Scientist: How does an antibody grip a helical surface that mixes exposed hydrocarbon with charged groups? It has to cover the greasy parts while finding partners for any charges it buries. That is the problem posed by this DUF1507 domain-containing protein from Lactobacillales.

The target sequence, possibly a single domain, is: MNDSKTVGVLKKNADNIYQLILRQKEHLCLAQCPAFEEVIDTQLFGLSKQLDFAVQIGKIDEDKSHEILNHLEKALNEVYQESHEIIKKEKLNETTKTTD

The starting antibody Fv is: VH: QVQLPESGPRLVKPSETLSLTCSVSGESIFYIKRLWTWIRQHPGKGLEWIGNISFSGNTNYSPSLKTRLTISIDTSKNQFYLRLNSATAADTAVYYCARAYIILLLPGRNFFYMDVWGQGTTVTVSS VL: DIVMTQSPLSLPVTPGEPASISCRSSQSLLFDDGYTLLDWYLQKPGQSPQLLIYLVSNRASGVPDRFSGSGSGTYFTLKISRVEAEDVGVYYCMQSLQSPATFGQGTKVEIK

The predicted pose of the binder on its target:
């Protein structure tokens, strides 16, 4: 049994984490900046506790909790992939200009 | 300090399910750049990667075990699990859980190395 | 699957002397952005494996500087500049470029 209001709030909170990362996708250290990684991990930990609570009190089931997290993970992986491609293009431009 | 003790039955009968638990202490398992990993080592042989699971429950399995293998995660207990159905004598091994650090997050594949290992637990499959 | 082949499989050593272990992969471990997905692990007698070297040449935390890694493409080397008694165990190379991740068959280092 999945309460629609609870699901809506949890999905909004997940989207807030996604928007935080999305706004930083062109930042060169996004995937490898320890300070920003720590911020994201803290936000994910908070969301995980909200999801755990919602499951324990019967407002959502485990499958819905995993669905919300899976959607967020896929979205974050896409942003990290875009950031990686930007960095790769910059490295390739530098490499093709430089001779050994 | 992060520790990853393995637990579960040490003797499993053929055709039954091999089930193990990895209890993570010293940090939350809910981190974006982590893969929670199972590896095994057969008697007198080297290391075999079994599979891993992300914070969201996404799994990646060794093709040789995929049809019998389930890895799951319970973030409220800070644990992840291995289930291997239809066990045979060939599944006799030392089983390790490990924390993998993800170098690059890419859809459908992750580059990683295992920076923390459990102590290992021996599972014997015999009648 | 990427096959990882180590040489030698057994390496008797004298303390204080150098040691070298080779690892060959069946295909290049270089990813497009310059990452080379080759790591080394040490399993000391009676212990679980521990990370020794990651990404070809980076020493893991707490690993002495007598350990070094090098190589590129399909050919990699782990060197111990002066072997100590505590360095005995089985050394494994591993790749994570392609699923499944695969290990070499191991090199057993022991004191003569």
């Amino acid at each position: 049994m999945n309460d629609s209001k609870t699901v809506g709030v949890l999905k909004k909170n997940a989207d807030n984490i996604y928007q935080l990362i999305l706004r930083q996708k062109e930042h060169l250290c996004l995937a490898q900046c320890p300070a920003f990684e720590e911020v994201i991990d803290t936000q994910l930990f908070g969301l995980s506790k909200q999801l755990d609570f919602a499951v324990q009190i019967g407002k959502i089931d485990e499958d819905k909790s995993h669905e919300i997290l899976n959607h967020l993970e896929k979205a974050l992986n896409e942003v990290y992939q875009e950031s990686h491609e930007i960095i790769k293009k910059e490295k390739l431009n530098e490499t093709t200009k430089t001779t050994d | 300090q992060v520790q990853l003790p393995e637990s579960g039955p040490r003797l499993v009968k053929p055709s039954e399910t091999l089930s193990l638990t990895c209890s993570v202490s010293g940090e939350s398992i809910f981190y974006i750049k982590r893969l929670w990993t199972w590896i095994r080592q057969h008697p007198g042989k080297g290391l075999e990667w079994i599979g891993n699971i992300s914070f969201s429950g996404n799994t990646n399995y060794s093709p040789s075990l995929k049809t019998r293998l389930t890895i799951s995660i319970d973030t409220s207990k800070n644990q992840f699990y291995l289930r291997l159905n239809s066990a045979t004598a060939a599944d006799t091994a030392v089983y390790y859980c490990a924390r993998a650090y993800i170098i690059l997050l890419l859809p459908g594949r992750n580059f990683f190395y295992m920076d923390v290992w459990g102590q290992g637990t021996t599972v014997t499959v015999s009648s | 699957d990427i096959v990882m082949t180590q040489s030698p499989l057994s390496l008797p050593v004298t303390p204080g002397e150098p040691a070298s272990i080779s690892c060959r992969s069946s295909q290049s471990l270089l990813f497009d952005d310059g990452y080379t997905l080759l790591d080394w692990y040490l399993q000391k007698p009676g212990q679980s494996p521990q990370l020794l070297i990651y990404l070809v040449s980076n020493r893991a935390s707490g690993v002495p500087d007598r350990f070094s890694g090098s190589g590129s493409g399909t050919y990699f080397t782990l060197k111990i500049s002066r072997v100590e008694a505590e360095d005995v165990g089985v050394y494994y190379c591993m790749q994570s470029l392609q699923s499944p991740a695969t290990f070499g068959q191991g090199t057993k280092v022991e004191i003569k």

Colleague: Every structure and every effect on binding here is a computational prediction, not a measurement. H: and L: mark the antibody's heavy and light chains, numbered sequentially, and unprefixed residues belong to the target. The best design so far serves as the baseline.

Scientist: Evaluate the effect of H:p.Lys33Met, in CDR-H1, on affinity.

Colleague: Predicted affinity falls sharply. H:Lys33 lies against Glu37 and forms a salt bridge with it. Methionine has similar reach but no charge, so that pairing is the likely loss, although the variant has no reliable pose to confirm it.

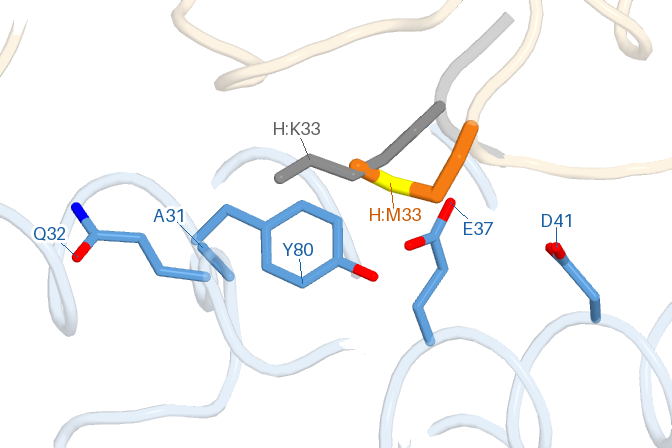
H:p.Lys33Met near Glu37 and Asp41, with the old side chain gray, the new one orange and target residues blue. Dashes in these pictures mark polar contacts in a single prediction; the text follows the consensus of the predictions, so the two can differ.

Scientist: What's H:p.Asn58Lys, in CDR-H2, likely to do to binding?

Colleague: Likely diminish it. H:Asn58 hydrogen-bonds to Asn70 and Glu73. Lysine might seem a natural partner for glutamate, but its length may not suit this spot. The variant's placement is too uncertain to tell.

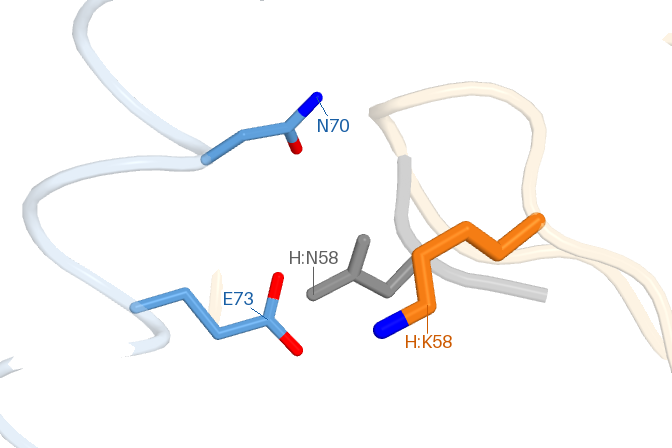
H:p.Asn58Lys beside Asn70 and Glu73.

Scientist: How would H:p.Phe30Met, in CDR-H1, change engagement with the target?

Colleague: It greatly strengthens predicted engagement and becomes the baseline. Methionine touches Leu44, Ser48 and Leu69, just as phenylalanine does. Elsewhere, H:Tyr101 gains a hydrogen bond to Glu37 and H:Ile32 leaves Leu44. The contacts don't fully explain the gain, but a flexible, unbranched chain may fit this patch better than a rigid ring.

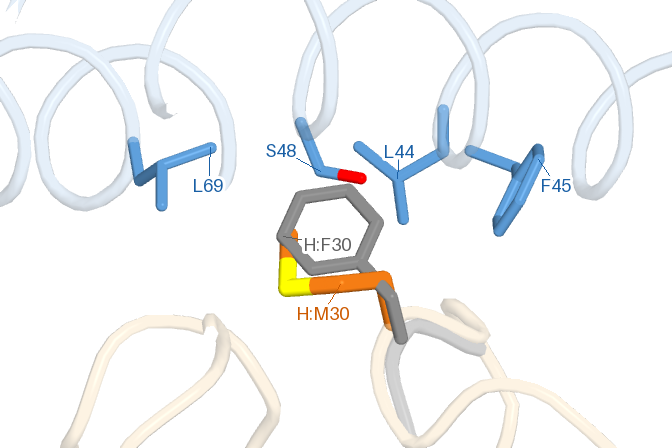
H:p.Phe30Met among Leu44, Phe45, Ser48 and Leu69.

Scientist: How does H:p.Phe55Val, in CDR-H2, change affinity?

Colleague: Probably lowers it a great deal. The H:Phe55 ring rests on Leu44, Leu69 and Glu73. Valine is hydrophobic too, but presumably too short to span them, and no dependable pose emerges.

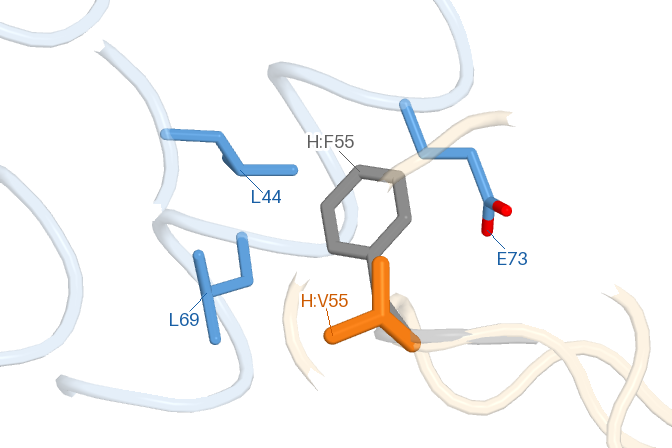
H:p.Phe55Val near Leu44, Leu69 and Glu73, with the variant laid onto the earlier pose.

Scientist: Evaluate H:p.Lys33Met again, now with H:Met30 in place.

Colleague: Predicted affinity drops steeply. Methionine still touches Glu37, but lysine's salt bridge is gone, as is its hydrogen bond to the Ala31 backbone. Nonpolar contact alone apparently cannot replace a charged tip here.

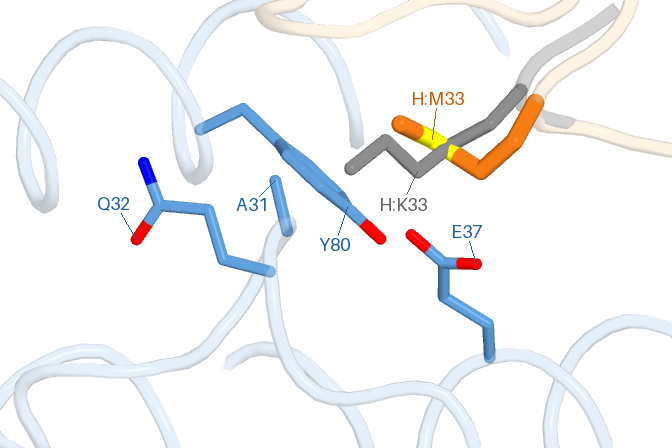
H:p.Lys33Met with Ala31, Gln32, Glu37 and Tyr80.

Scientist: What's H:p.Tyr101Lys, in CDR-H3, likely to do?

Colleague: Likely weaken binding. Tyrosine's hydrogen bond to Glu37 gives way to a salt bridge with Asp41, and the pose shifts. H:Tyr31 gains a hydrogen bond to the Asp41 backbone, but H:Met30 trades Leu44 and Ser48 for Ser65 and His66, and H:Ser28 loses Phe45. The new charge pair seems not to repay the disturbed packing.

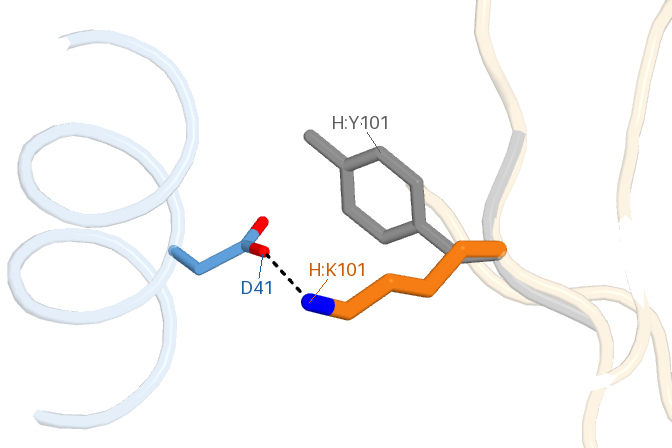
H:p.Tyr101Lys beside Asp41, with the old binder laid onto the new pose.

Scientist: How would H:p.Met30Leu change engagement?

Colleague: It severely weakens predicted engagement. Leucine keeps only Ser48, losing both Leu44 and Leu69. Its shorter, branched chain probably cannot reach the two leucines that methionine and phenylalanine both touch.

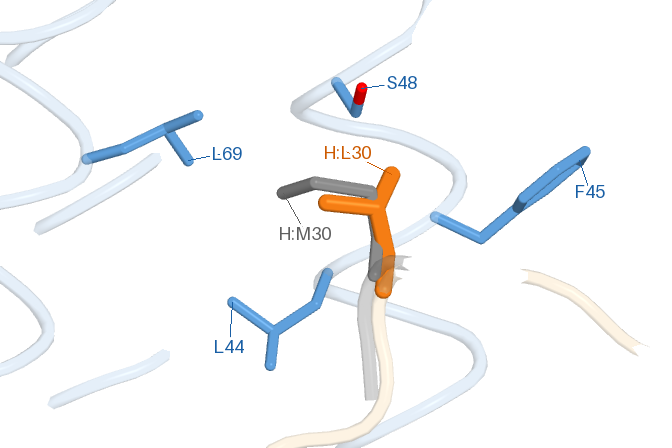
H:p.Met30Leu among Leu44, Phe45, Ser48 and Leu69.

Scientist: How does H:p.Leu104Gly, in CDR-H3, change affinity?

Colleague: Probably lowers it. Leucine sits against His84, whereas glycine merely grazes Ala31. H:Pro107 moves from Gln81 to Tyr80, while H:Leu105 picks up Ala31 and L:Asp32 adds contact with Lys88. These apparently don't make up for a missing side chain and a potentially looser loop.

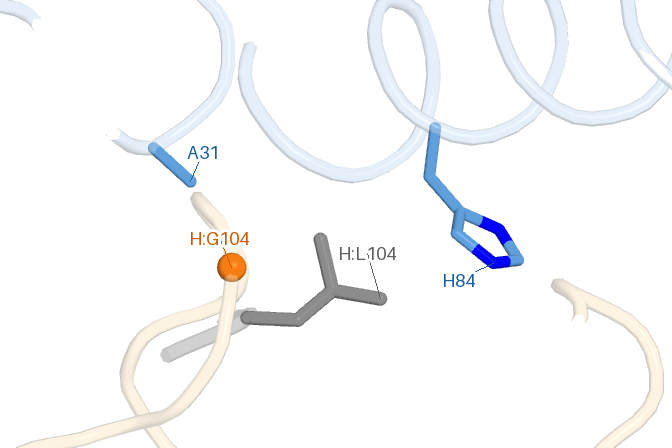
H:p.Leu104Gly with Ala31 and His84.

Scientist: Evaluate the effect of its neighbor, H:p.Ile103Trp.

Colleague: There is no discernible effect on predicted affinity, so the baseline stays. Isoleucine only brushes Ala31, and tryptophan finds no consistent partner. Added contacts from H:Pro107 to Asn77 and from L:Asp32 to His84 and Lys88 bring no net gain. This side chain seems peripheral.

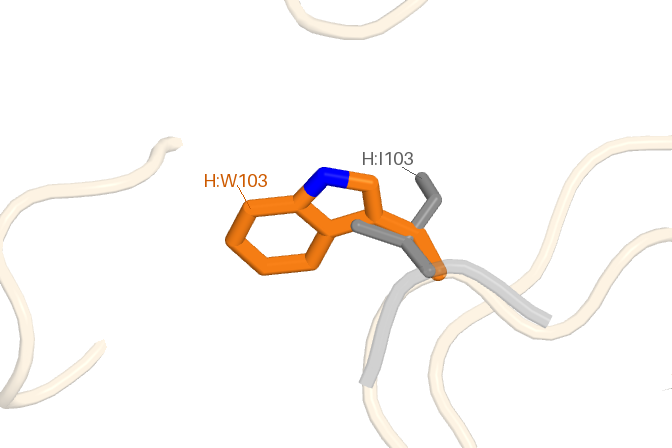
H:p.Ile103Trp, with no target residue close enough to be drawn.

Scientist: What's H:p.Lys33Arg likely to do to binding?

Colleague: Likely enhance it, and this becomes the baseline. Arginine keeps the packing and salt bridge with Glu37 but drops the bond to the Ala31 backbone. H:Tyr101 loses its bond to Glu37, and L:Asp33 stops packing on His84, while L:Asp32 gains a hydrogen bond to His84 and packing on Lys88. Arginine's broad guanidinium group may suit the carboxylate better. Together with the methionine rounds, this suggests that the charge matters more than the backbone bond.

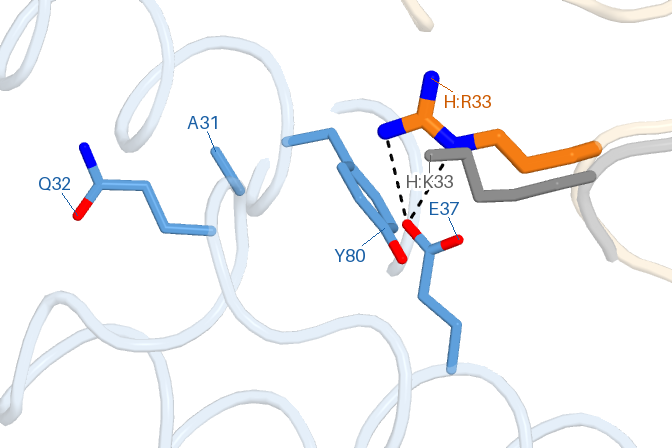
H:p.Lys33Arg with Ala31, Gln32, Glu37 and Tyr80.

Scientist: How would H:p.Pro107Leu, in CDR-H3, change engagement?

Colleague: It is predicted to weaken engagement greatly. Proline nestles against Asn77 and Gln81, and its ring restricts the backbone. Leucine may relax the loop or crowd the helix, but without a trustworthy pose the cause stays open.

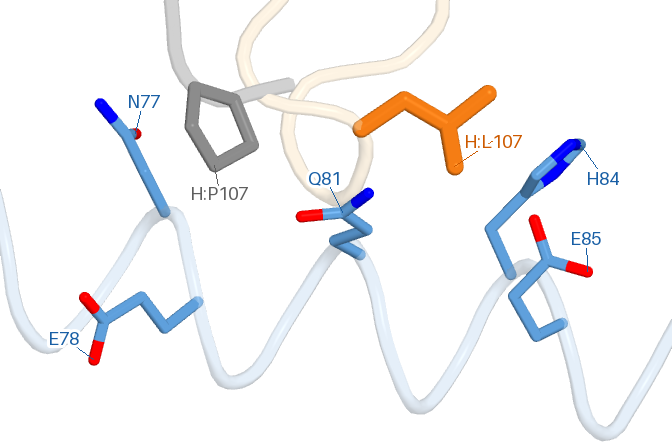
H:p.Pro107Leu near Asn77, Glu78 and Gln81, with the variant laid onto the earlier pose.

Scientist: How does H:p.Phe55Met change affinity?

Colleague: Probably lowers it sharply. As with valine, no convincing pose replaces the one with the ring on Leu44, Leu69 and Glu73. Methionine is longer than valine, so reach alone seems insufficient, and the broad, flat ring may be what counts.

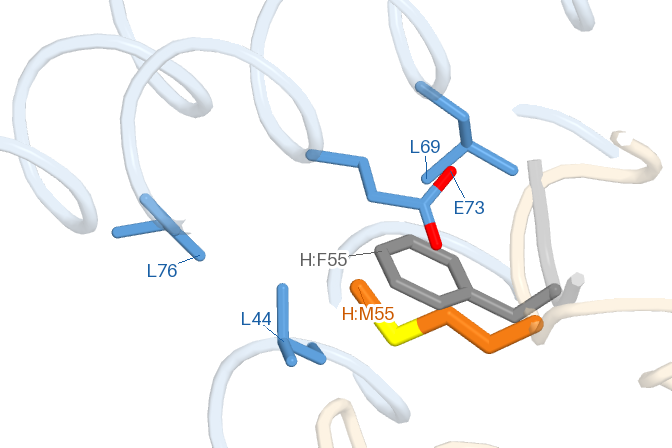
H:p.Phe55Met among Leu44, Leu69, Glu73 and Leu76.

Scientist: Evaluate the effect of H:p.Asn58Ser.

Colleague: Predicted affinity is about the same, and the baseline stands. Asparagine's hydrogen bonds to Asn70 and Glu73 fade to glancing contact, and L:Asp32 loses its packing on Lys88. Those bonds look dispensable, so lysine's earlier penalty more plausibly reflects its size or charge.

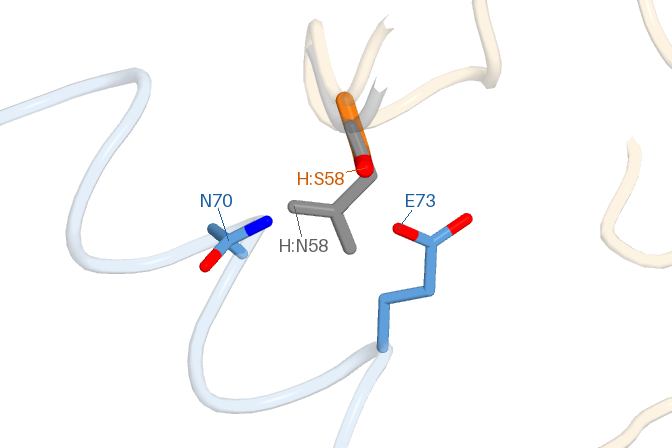
H:p.Asn58Ser beside Asn70 and Glu73.

Scientist: What's H:p.Tyr31Arg, in CDR-H1, likely to do to binding?

Colleague: Likely improve it, making a new baseline. Tyrosine simply leans on Asp41. Arginine keeps that contact and adds salt bridges to both Glu38 and Asp41, a plausible source of the gain. Framework residue H:Thr75 also regains a hydrogen bond to Asp52, while H:Ile32 loses Leu76 and L:Asp32 loses packing on Lys88.

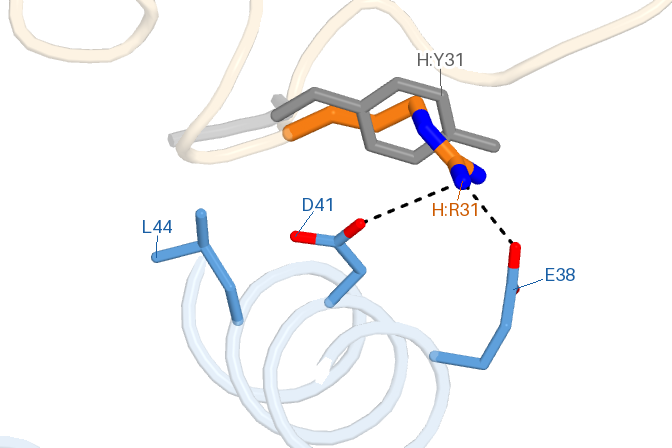
H:p.Tyr31Arg with Glu38, Asp41 and Leu44.

Scientist: How would H:p.Ser56Asn, in CDR-H2, change engagement?

Colleague: It weakens predicted engagement drastically. Serine tucks against Leu69, Asn70 and Glu73, hydrogen-bonding to the latter two. Asparagine holds no stable contact and the pose shifts, separating H:Ser54 from Glu73, H:Leu105 from Tyr80 and H:Pro107 from Gln81. The space is probably too tight for the larger amide.

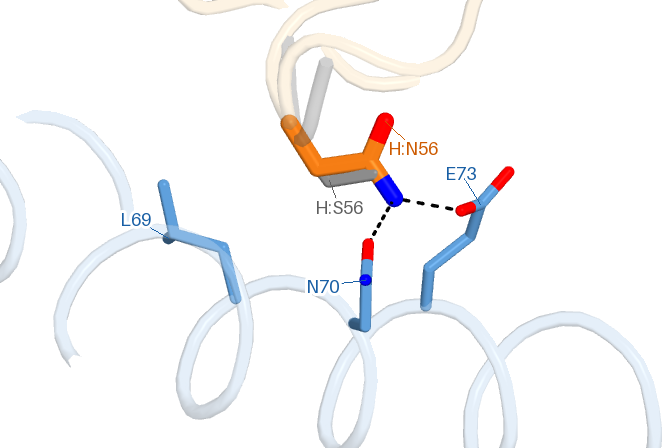
H:p.Ser56Asn beside Leu69, Asn70 and Glu73.

Scientist: Which design comes out best overall?

Colleague: The one carrying H:p.Phe30Met/p.Tyr31Arg/p.Lys33Arg. It is predicted to bind far better than the starting antibody, with a confidently modelled interface.

Its sequence is: VH: QVQLPESGPRLVKPSETLSLTCSVSGESIMRIRRLWTWIRQHPGKGLEWIGNISFSGNTNYSPSLKTRLTISIDTSKNQFYLRLNSATAADTAVYYCARAYIILLLPGRNFFYMDVWGQGTTVTVSS VL: DIVMTQSPLSLPVTPGEPASISCRSSQSLLFDDGYTLLDWYLQKPGQSPQLLIYLVSNRASGVPDRFSGSGSGTYFTLKISRVEAEDVGVYYCMQSLQSPATFGQGTKVEIK

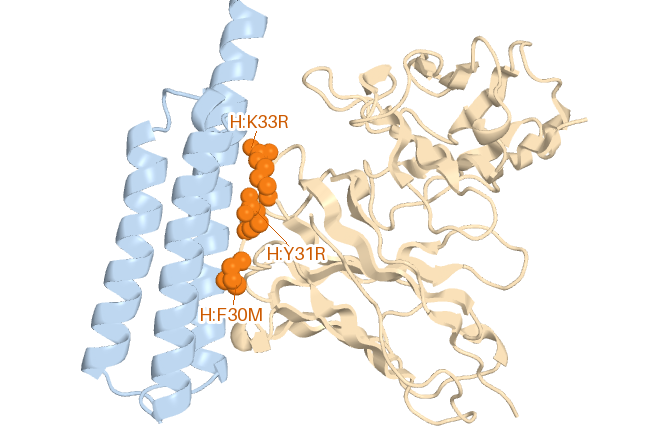
The final complex, with the target pale blue, the binder pale orange and the side chains that differ from the start as orange spheres.

Scientist: So what does this target want from a binder?

Colleague: The predictions favor positive charge facing Glu37, Glu38 and Asp41, best supplied among the residues tried by H:Arg31 and H:Arg33. Over Leu44 and Leu69 they favor particular hydrophobic shapes: slender H:Met30 and aromatic H:Phe55. Asn70 and Glu73 suit the small hydroxyl side chain of H:Ser56, with H:Ser54 also bonding to Glu73. Along the stretch from Asn77 to His84, they favor keeping H:Pro107 and H:Leu104. The light-chain contacts, L:Asp32 with Lys88 and L:Asp33 with His84, persist but go untested.

H:Ile103 tolerates tryptophan and H:Asn58 tolerates serine, without predicted benefit. The predictions argue against removing the charge of H:Arg33, swapping hydrophobic residues as though they were equivalent, enlarging H:Ser56, or adding lysine just because an acid is nearby, as at H:Asn58 and H:Tyr101.